A minibinder for a polyketide cyclase/dehydrase, one substitution question at a time

An arginine sits in a loop of our target, close to a pair of aspartates, on a surface where strands, helices and proline-bearing loops meet. The target is a polyketide cyclase/dehydrase from Actinomycetota, possibly just one domain of it, and our binder has 78 residues. Every structure and every change in binding here comes from computer prediction, with nothing measured at the bench.

The target sequence is: MHTKLTLRCETRSISVQAPPAAVLDLVADPRNLPRWAPGLGDSVHADGDDHWLIRNGTSTTRMIVRVAREQGTVDMLSADDPRLGAFTRVLPNGDGSEYQFSMLFPDSVPEPAVQEQLTVVEAELEAVRTLCEAAGSPGDVE

The starting binder is: MMSRKEELEEIARDFISWMRFFPDAMDGGELADKLKRLMEELKEEPDVDEELYEEVREFYEEYKRRYEEYRRRRRRRQ

Predicted starting complex, target first:
Amino acid sequence: MHTKLTLRCETRSISVQAPPAAVLDLVADPRNLPRWAPGLGDSVHADGDDHWLIRNGTSTTRMIVRVAREQGTVDMLSADDPRLGAFTRVLPNGDGSEYQFSMLFPDSVPEPAVQEQLTVVEAELEAVRTLCEAAGSPGDVE
Amino acid sequence: MMSRKEELEEIARDFISWMRFFPDAMDGGELADKLKRLMEELKEEPDVDEELYEEVREFYEEYKRRYEEYRRRRRRRQ
């Protein structure tokens, strides 16, 4: 197989019983990543402009986080190869939200690795829903 | 027109980029096997990008080590 124009794309989404602003408040701030995406990193450090350092044990990854709140988008991408990572969007869904996660995979990634990553993504989306819906519970009226 | 070397190098660069961003959640055996095959194919080509080859080799050695450690732990428990 020679070069093609596209990589494999996988999209997952979840409905969240919280307004788009609440979802964006959580996901647009990379410092929240350990709360919903702990497999990506356990600590997050700003590295100027839209660049962030994500530490996972002894590994450090440089990530670009680009936020366009008026469009509902939060891109969380590899600084080394911005094709990779997560292109995400928060849509209004009634009075709540739909949070969509799209990722691109090189064809060379083995199928079991793709499936494992998609399982992690589904857990991350569930964590976003849980955190945002808990924020709307009686404990948040304080 | 893209040569076999150029295609192999593109495949390797893409895979390394993906592995660098997602390093820790995966079964090392499948990844080590893929890296080994890429190393062997790249070595067959003249004028291979030496920095790329070395990066593939480093990832292979790391994932091979992880898999060997995993196998040792499994054998001790059995």

The binder's first helix lays D14, F15, S17, W18 and F21 against the target. A loop follows, then a second helix that adds E30, L31 and K34. Each step makes its substitutions in the incumbent, the best binder so far.

Would a binder with M2H and F15Q bind better or worse than the one we start with? Far worse, says the prediction. The binder's M2, in the opening loop, has no consistent partner, while its first-helix F15 rests on target S108, V109 and P110. The variant cannot be placed reliably on the target. Putting a polar amide on that greasy patch is the likelier cause, though this step cannot separate the two changes.

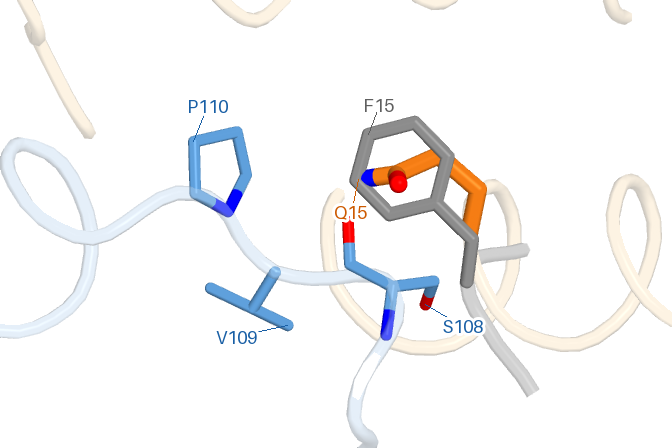
F15Q beside target S108, V109 and P110, with the old side chain gray, the new one orange and target residues blue. These views use one predicted model apiece and draw its polar contacts as dashes; a bond that most other predictions lack is treated as absent in the text.

How is binding affected by F15R? Very negatively, in the model. Again no trustworthy pose emerges, and this time position 15 alone is responsible. Target V109 and P110 offer hydrocarbon surface, which presumably cannot repay the cost of stripping water from a charged group.

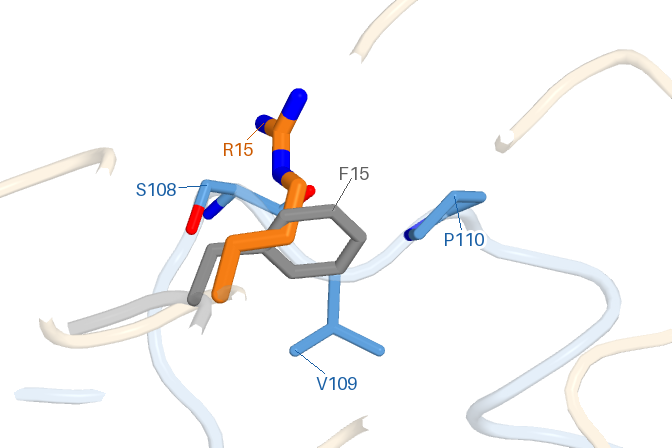
F15R laid onto the earlier design's pose, near target S108, V109 and P110.

Does binding rise after I11A and M26K? Yes, it is predicted to rise, and this pair makes the new incumbent. In the first helix, I11 only grazes target S108, whereas A11 has a backbone hydrogen bond with it. In the loop, M26 lies against target A113 and E116, whereas K26 merely brushes E116. Target P110 also trades the binder's L31 for its K34. A smaller residue at 11 may let the helix settle closer, but neither substitution can claim the credit alone.

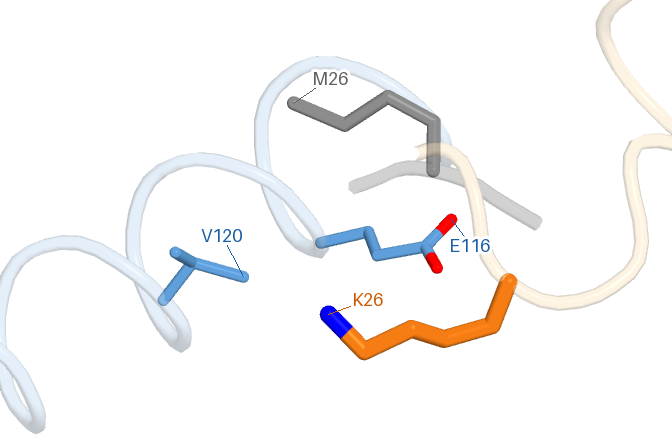
M26K near target E116 and V120, with the old binder laid onto the new pose.

Is F22Y harmful or helpful? Neither, apparently, as computed binding hardly moves. This loop phenylalanine touches target G85 and Q117, and tyrosine keeps only Q117. The ring seems to be enough, with the hydroxyl adding nothing. We keep F22.

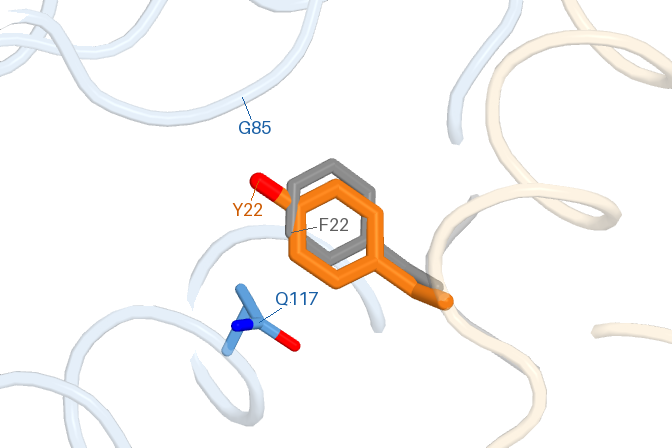
F22Y with target G85 and Q117.

Does E30L make the binder stick better? No, predicted binding stays roughly where it was. In the second helix, E30 leans on target P112, and leucine reaches P110 as well. The binder's R20 also picks up a salt bridge to target D80. Extra contacts evidently need not mean a better design, and E30 stays.

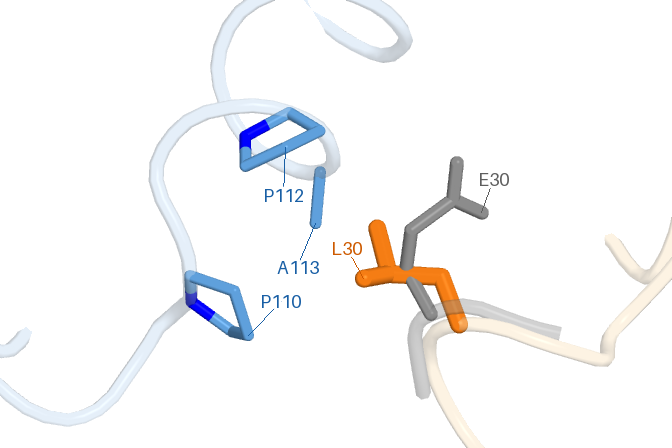
E30L with target P110, P112 and A113.

If we swap in K34Y, does the binder hold on any differently? Yes, it is expected to lose some hold. Lysine, in the second helix, lies against target S108 and P110. Tyrosine keeps P110 and hydrogen bonds to the backbone of S108, which sounds attractive, so the contacts do not explain the decline.

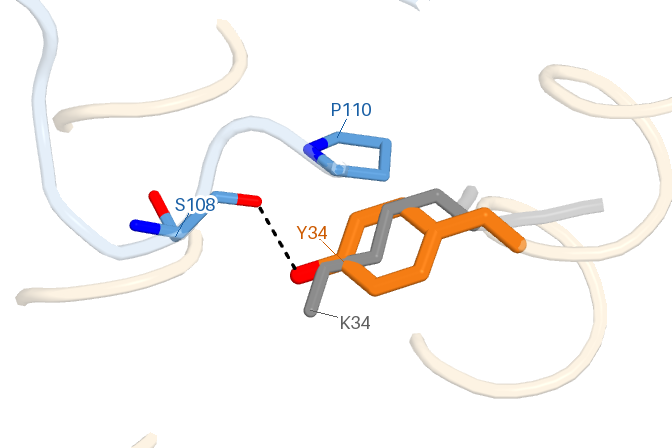
K34Y with target S108 and P110.

Should we expect D14Q to bind better or worse than the incumbent? Far worse, by the prediction. The first-helix aspartate forms a salt bridge with target R83 and rests on P106. Neutral glutamine keeps P106 but gives up the bridge. A new pairing of binder R20 with target D80 does not compensate, suggesting that the link to R83 matters much more.

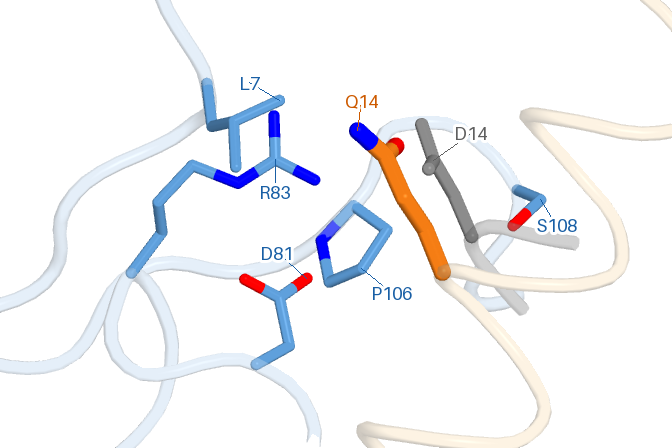
D14Q among target D81, R83, P106 and S108.

What does A25M do to binding? Little, as modelled. The loop alanine just skims target E116, and methionine finds no lasting partner. Elsewhere, the binder's K26 forms a salt bridge with E116, its L31 regains target P110, and its K34 hydrogen bonds to the backbone of target S108. These bring no net gain, so A25 remains.

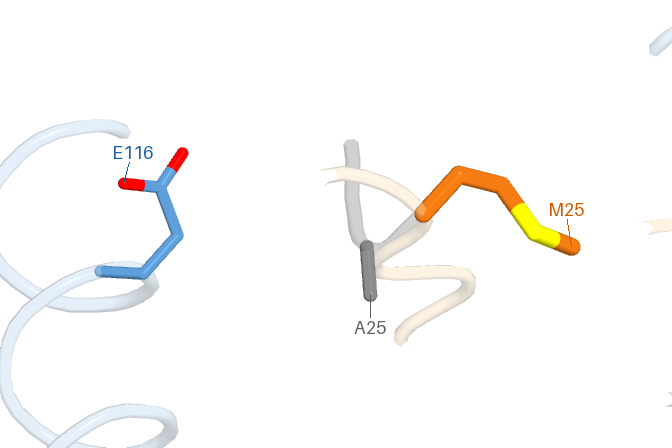
A25M near target E116.

Does binding rise after D14V? No, it is predicted to fall steeply. Valine still sits on target P106 but has no charge to offer R83, and the binder's A11 loses its hydrogen bond to target S108. The binder's E10 takes up R83, while its R20 and L31 gain target D80 and P110. Even so, a bridge from another position seems a poor replacement.

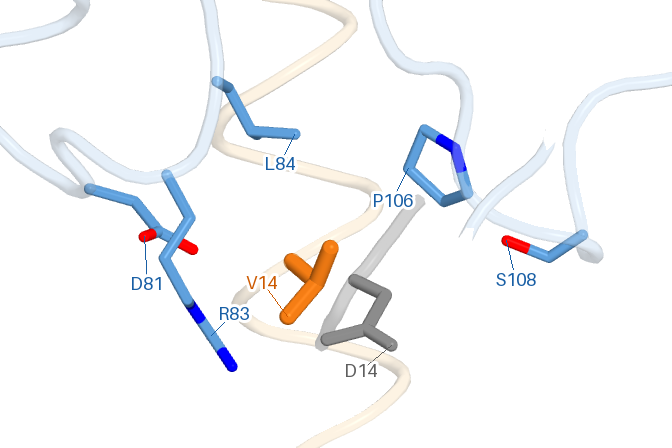
D14V among target D81, R83, L84, P106 and S108.

Is D14E helpful or harmful? Very harmful, according to the model. Glutamate preserves the charge and the contact with target P106, yet the R83 bridge disappears, as does the bond between binder A11 and target S108. One extra methylene probably puts the carboxylate in the wrong place, so reach appears to matter as well as charge.

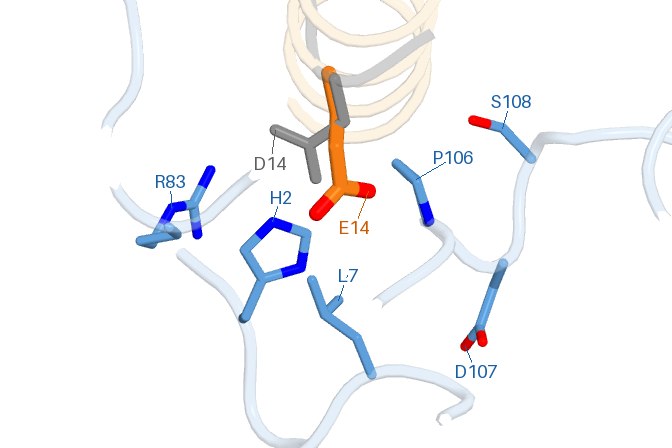
D14E with target R83, P106, D107 and S108.

Will K34M make the binder stick better? No, it makes predicted binding worse. Methionine lies on target S108 and P110 just as lysine does, so the contacts offer no explanation. Since tyrosine also falls short, lysine's positive charge may be contributing, though we see no salt bridge.

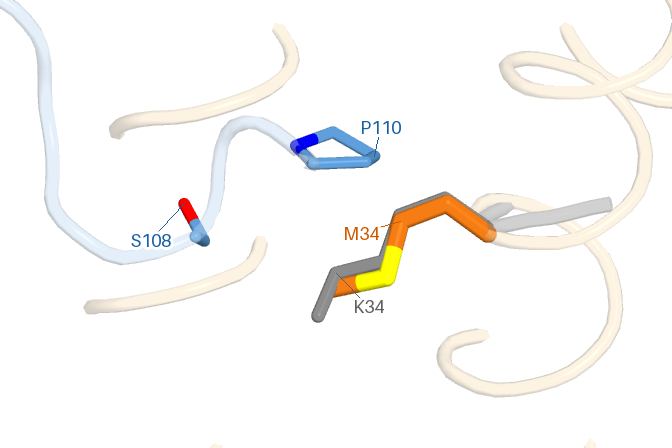
K34M with target S108 and P110.

With A11L and F21E swapped in, does the hold change? Yes, the modelled hold collapses. Both positions lie in the first helix, where A11 bonds to target S108 and F21 nestles among target T61, M63, L77, S78 and G85. The variant has no dependable pose. A carboxylate would suit that largely nonpolar pocket badly, and leucine might crowd S108, but we cannot apportion the blame.

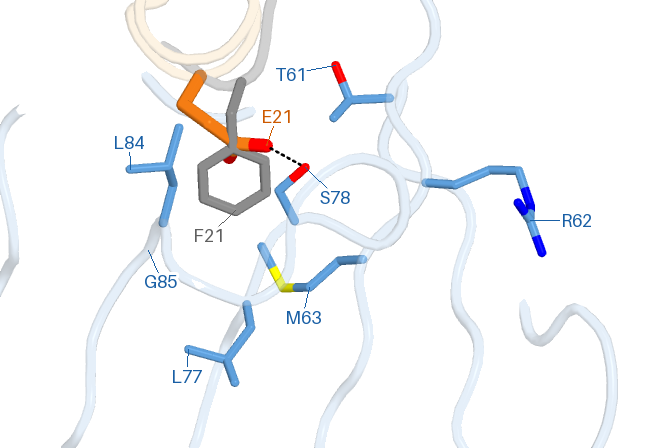
F21E among target T61, M63, L77, S78 and G85.

Would D14G with K26Q bind better or worse than the incumbent? The prediction is far worse. Glycine loses the bridge to target R83 and only grazes L84 and P106. Q26 fits against target E116 more closely than lysine, with a backbone hydrogen bond, and binder R20 pairs with target D80. Given the other variants at 14, the missing aspartate is the probable cause, perhaps compounded by glycine's tendency to loosen a helix.

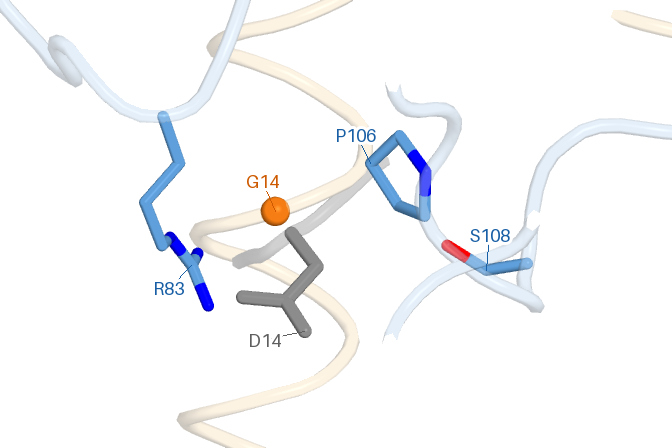
D14G with target R83, P106 and S108.

How does binding respond to F15L? Positively, in the prediction, and this becomes the incumbent. Leucine keeps target S108 and V109, lets go of P110 and adds a backbone hydrogen bond to S108. The binder's L31 now rests on target P110 and A113, and its W18 reaches target Q117. Unlike glutamine or arginine, leucine keeps the patch hydrophobic, and its smaller size plausibly lets both helices seat more closely.

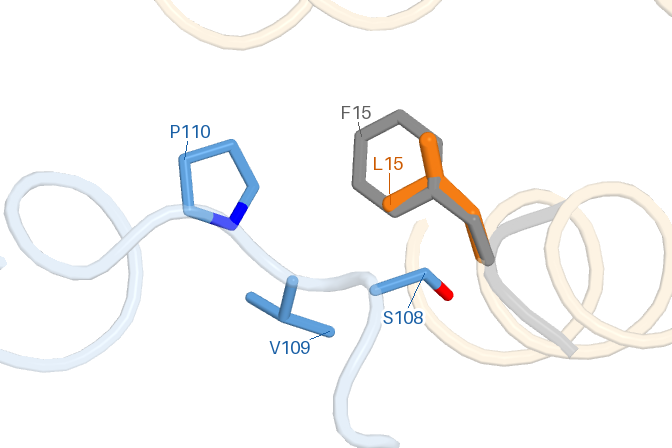
F15L with target S108, V109 and P110.

Does binding rise with D24T and L31W? No, computed binding falls sharply. The loop's D24 skims target G39 and N56, while threonine skims E116 instead. In the second helix, tryptophan touches target P110 and A113 as leucine does. Binder W18 gains target L84, but binder K34 loses P110. The large ring may be displacing its neighbor, although the loop substitution could also be responsible.

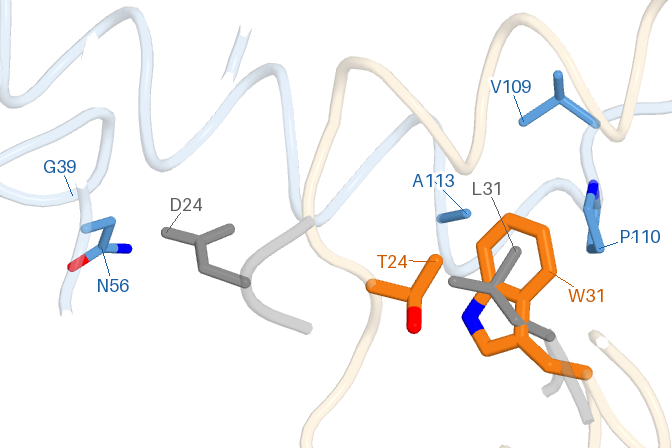
L31W and D24T with target G39, N56, V109, P110 and A113.

Is W18F harmful or helpful? Harmful, apparently, with weaker binding predicted. This first-helix tryptophan spans target F105, P106, V109, A113 and Q117. Phenylalanine retains all but P106, which suggests that the smaller ring underfills a broad hydrophobic hollow.

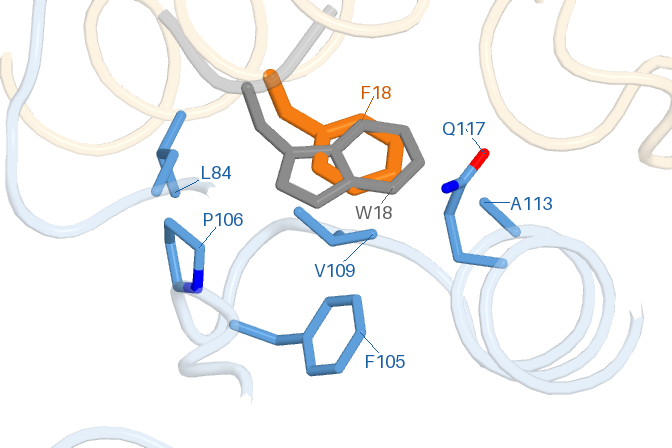
W18F among target F105, P106, V109, A113 and Q117.

Do F22Y and K26V make the binder stick better? No, modelled binding is about level. Tyrosine rests on target Q117 as phenylalanine does, and valine, like lysine, scarcely reaches target E116. This part of the loop looks tolerant, and the incumbent stands.

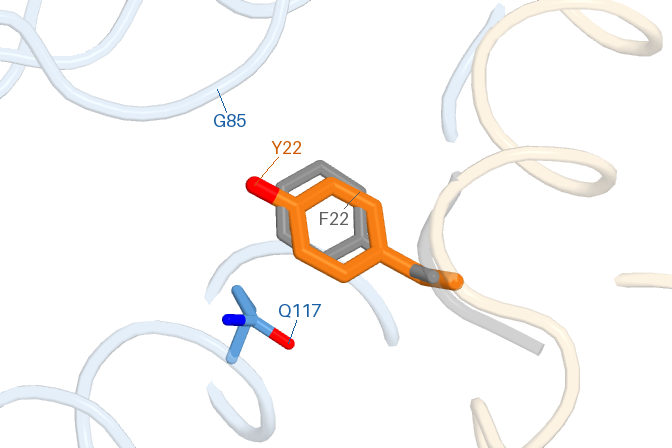
F22Y with target G85 and Q117.

If we swap in M2L, does the binder hold on any differently? Not really, the prediction is much as before. The binder's methionine brushes target M1 and T3, and leucine brushes only T3. These chain ends probably meet too lightly for the exchange to matter, so we leave it.

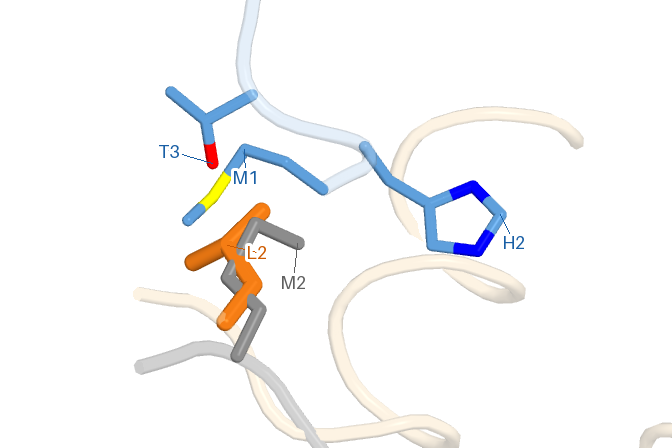
Binder M2L near target M1, H2 and T3.

Would L31Y with K34Y bind better or worse than the incumbent? Worse, the model says. Y31 keeps target P110 and A113, and Y34 keeps target S108 and P110, while binder W18 shifts away from target A113 toward L84 and M103. K34Y alone lowered predicted binding in an earlier incumbent, so it may account for this decline without any help from L31Y.

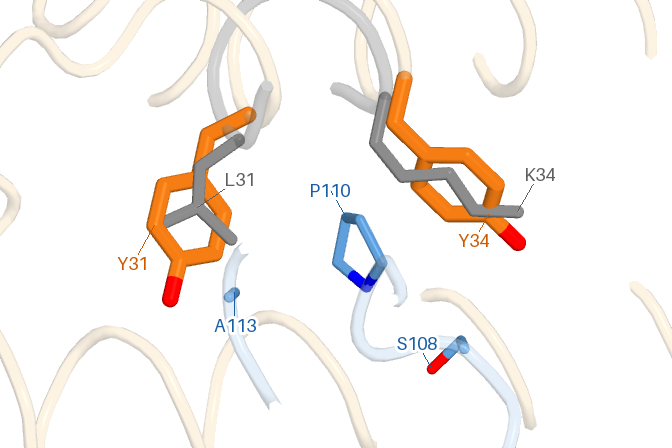
K34Y and L31Y with target S108, P110 and A113.

The best design overall carries I11A, F15L and M26K. It is predicted to bind far better than the start, and its modelled interface is a confident one.

Its sequence is: MMSRKEELEEAARDLISWMRFFPDAKDGGELADKLKRLMEELKEEPDVDEELYEEVREFYEEYKRRYEEYRRRRRRRQ

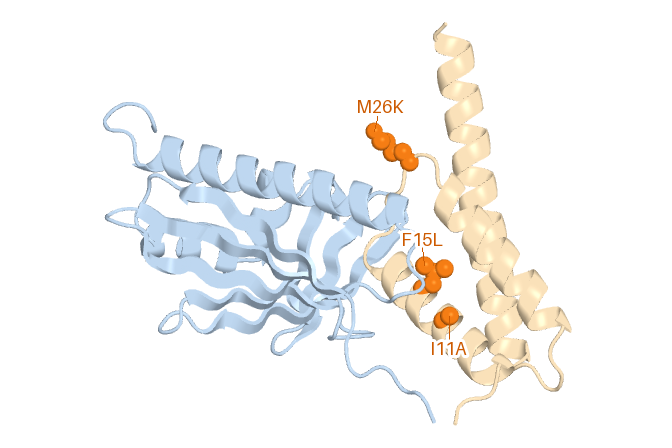
The whole final complex, with the target pale blue, the binder pale orange and side chains that differ from the start as orange spheres.

So what does this target want from a binder? The predictions favor a first helix that carries most of the interface. They favor aspartate at 14 to pair with target R83, even with target D81 close by, and not even glutamate stands in for it. At 15 they favor a compact hydrophobe, leucine, against target S108 and V109, and at 18 a full tryptophan over target F105 and P106. Alanine at 11, beside target S108, and phenylalanine at 21, by target M63 and L77, are worth keeping, though neither is tested alone.

In the second helix, the predictions favor lysine at 34 and, less certainly, leucine at 31, both on target P110. Positions 2, 22, 25, 26 and 30 look more forgiving. They argue against charge or polarity in the hydrophobic patches, against large rings at 31 and 34, and against giving up D14 for contacts gained elsewhere.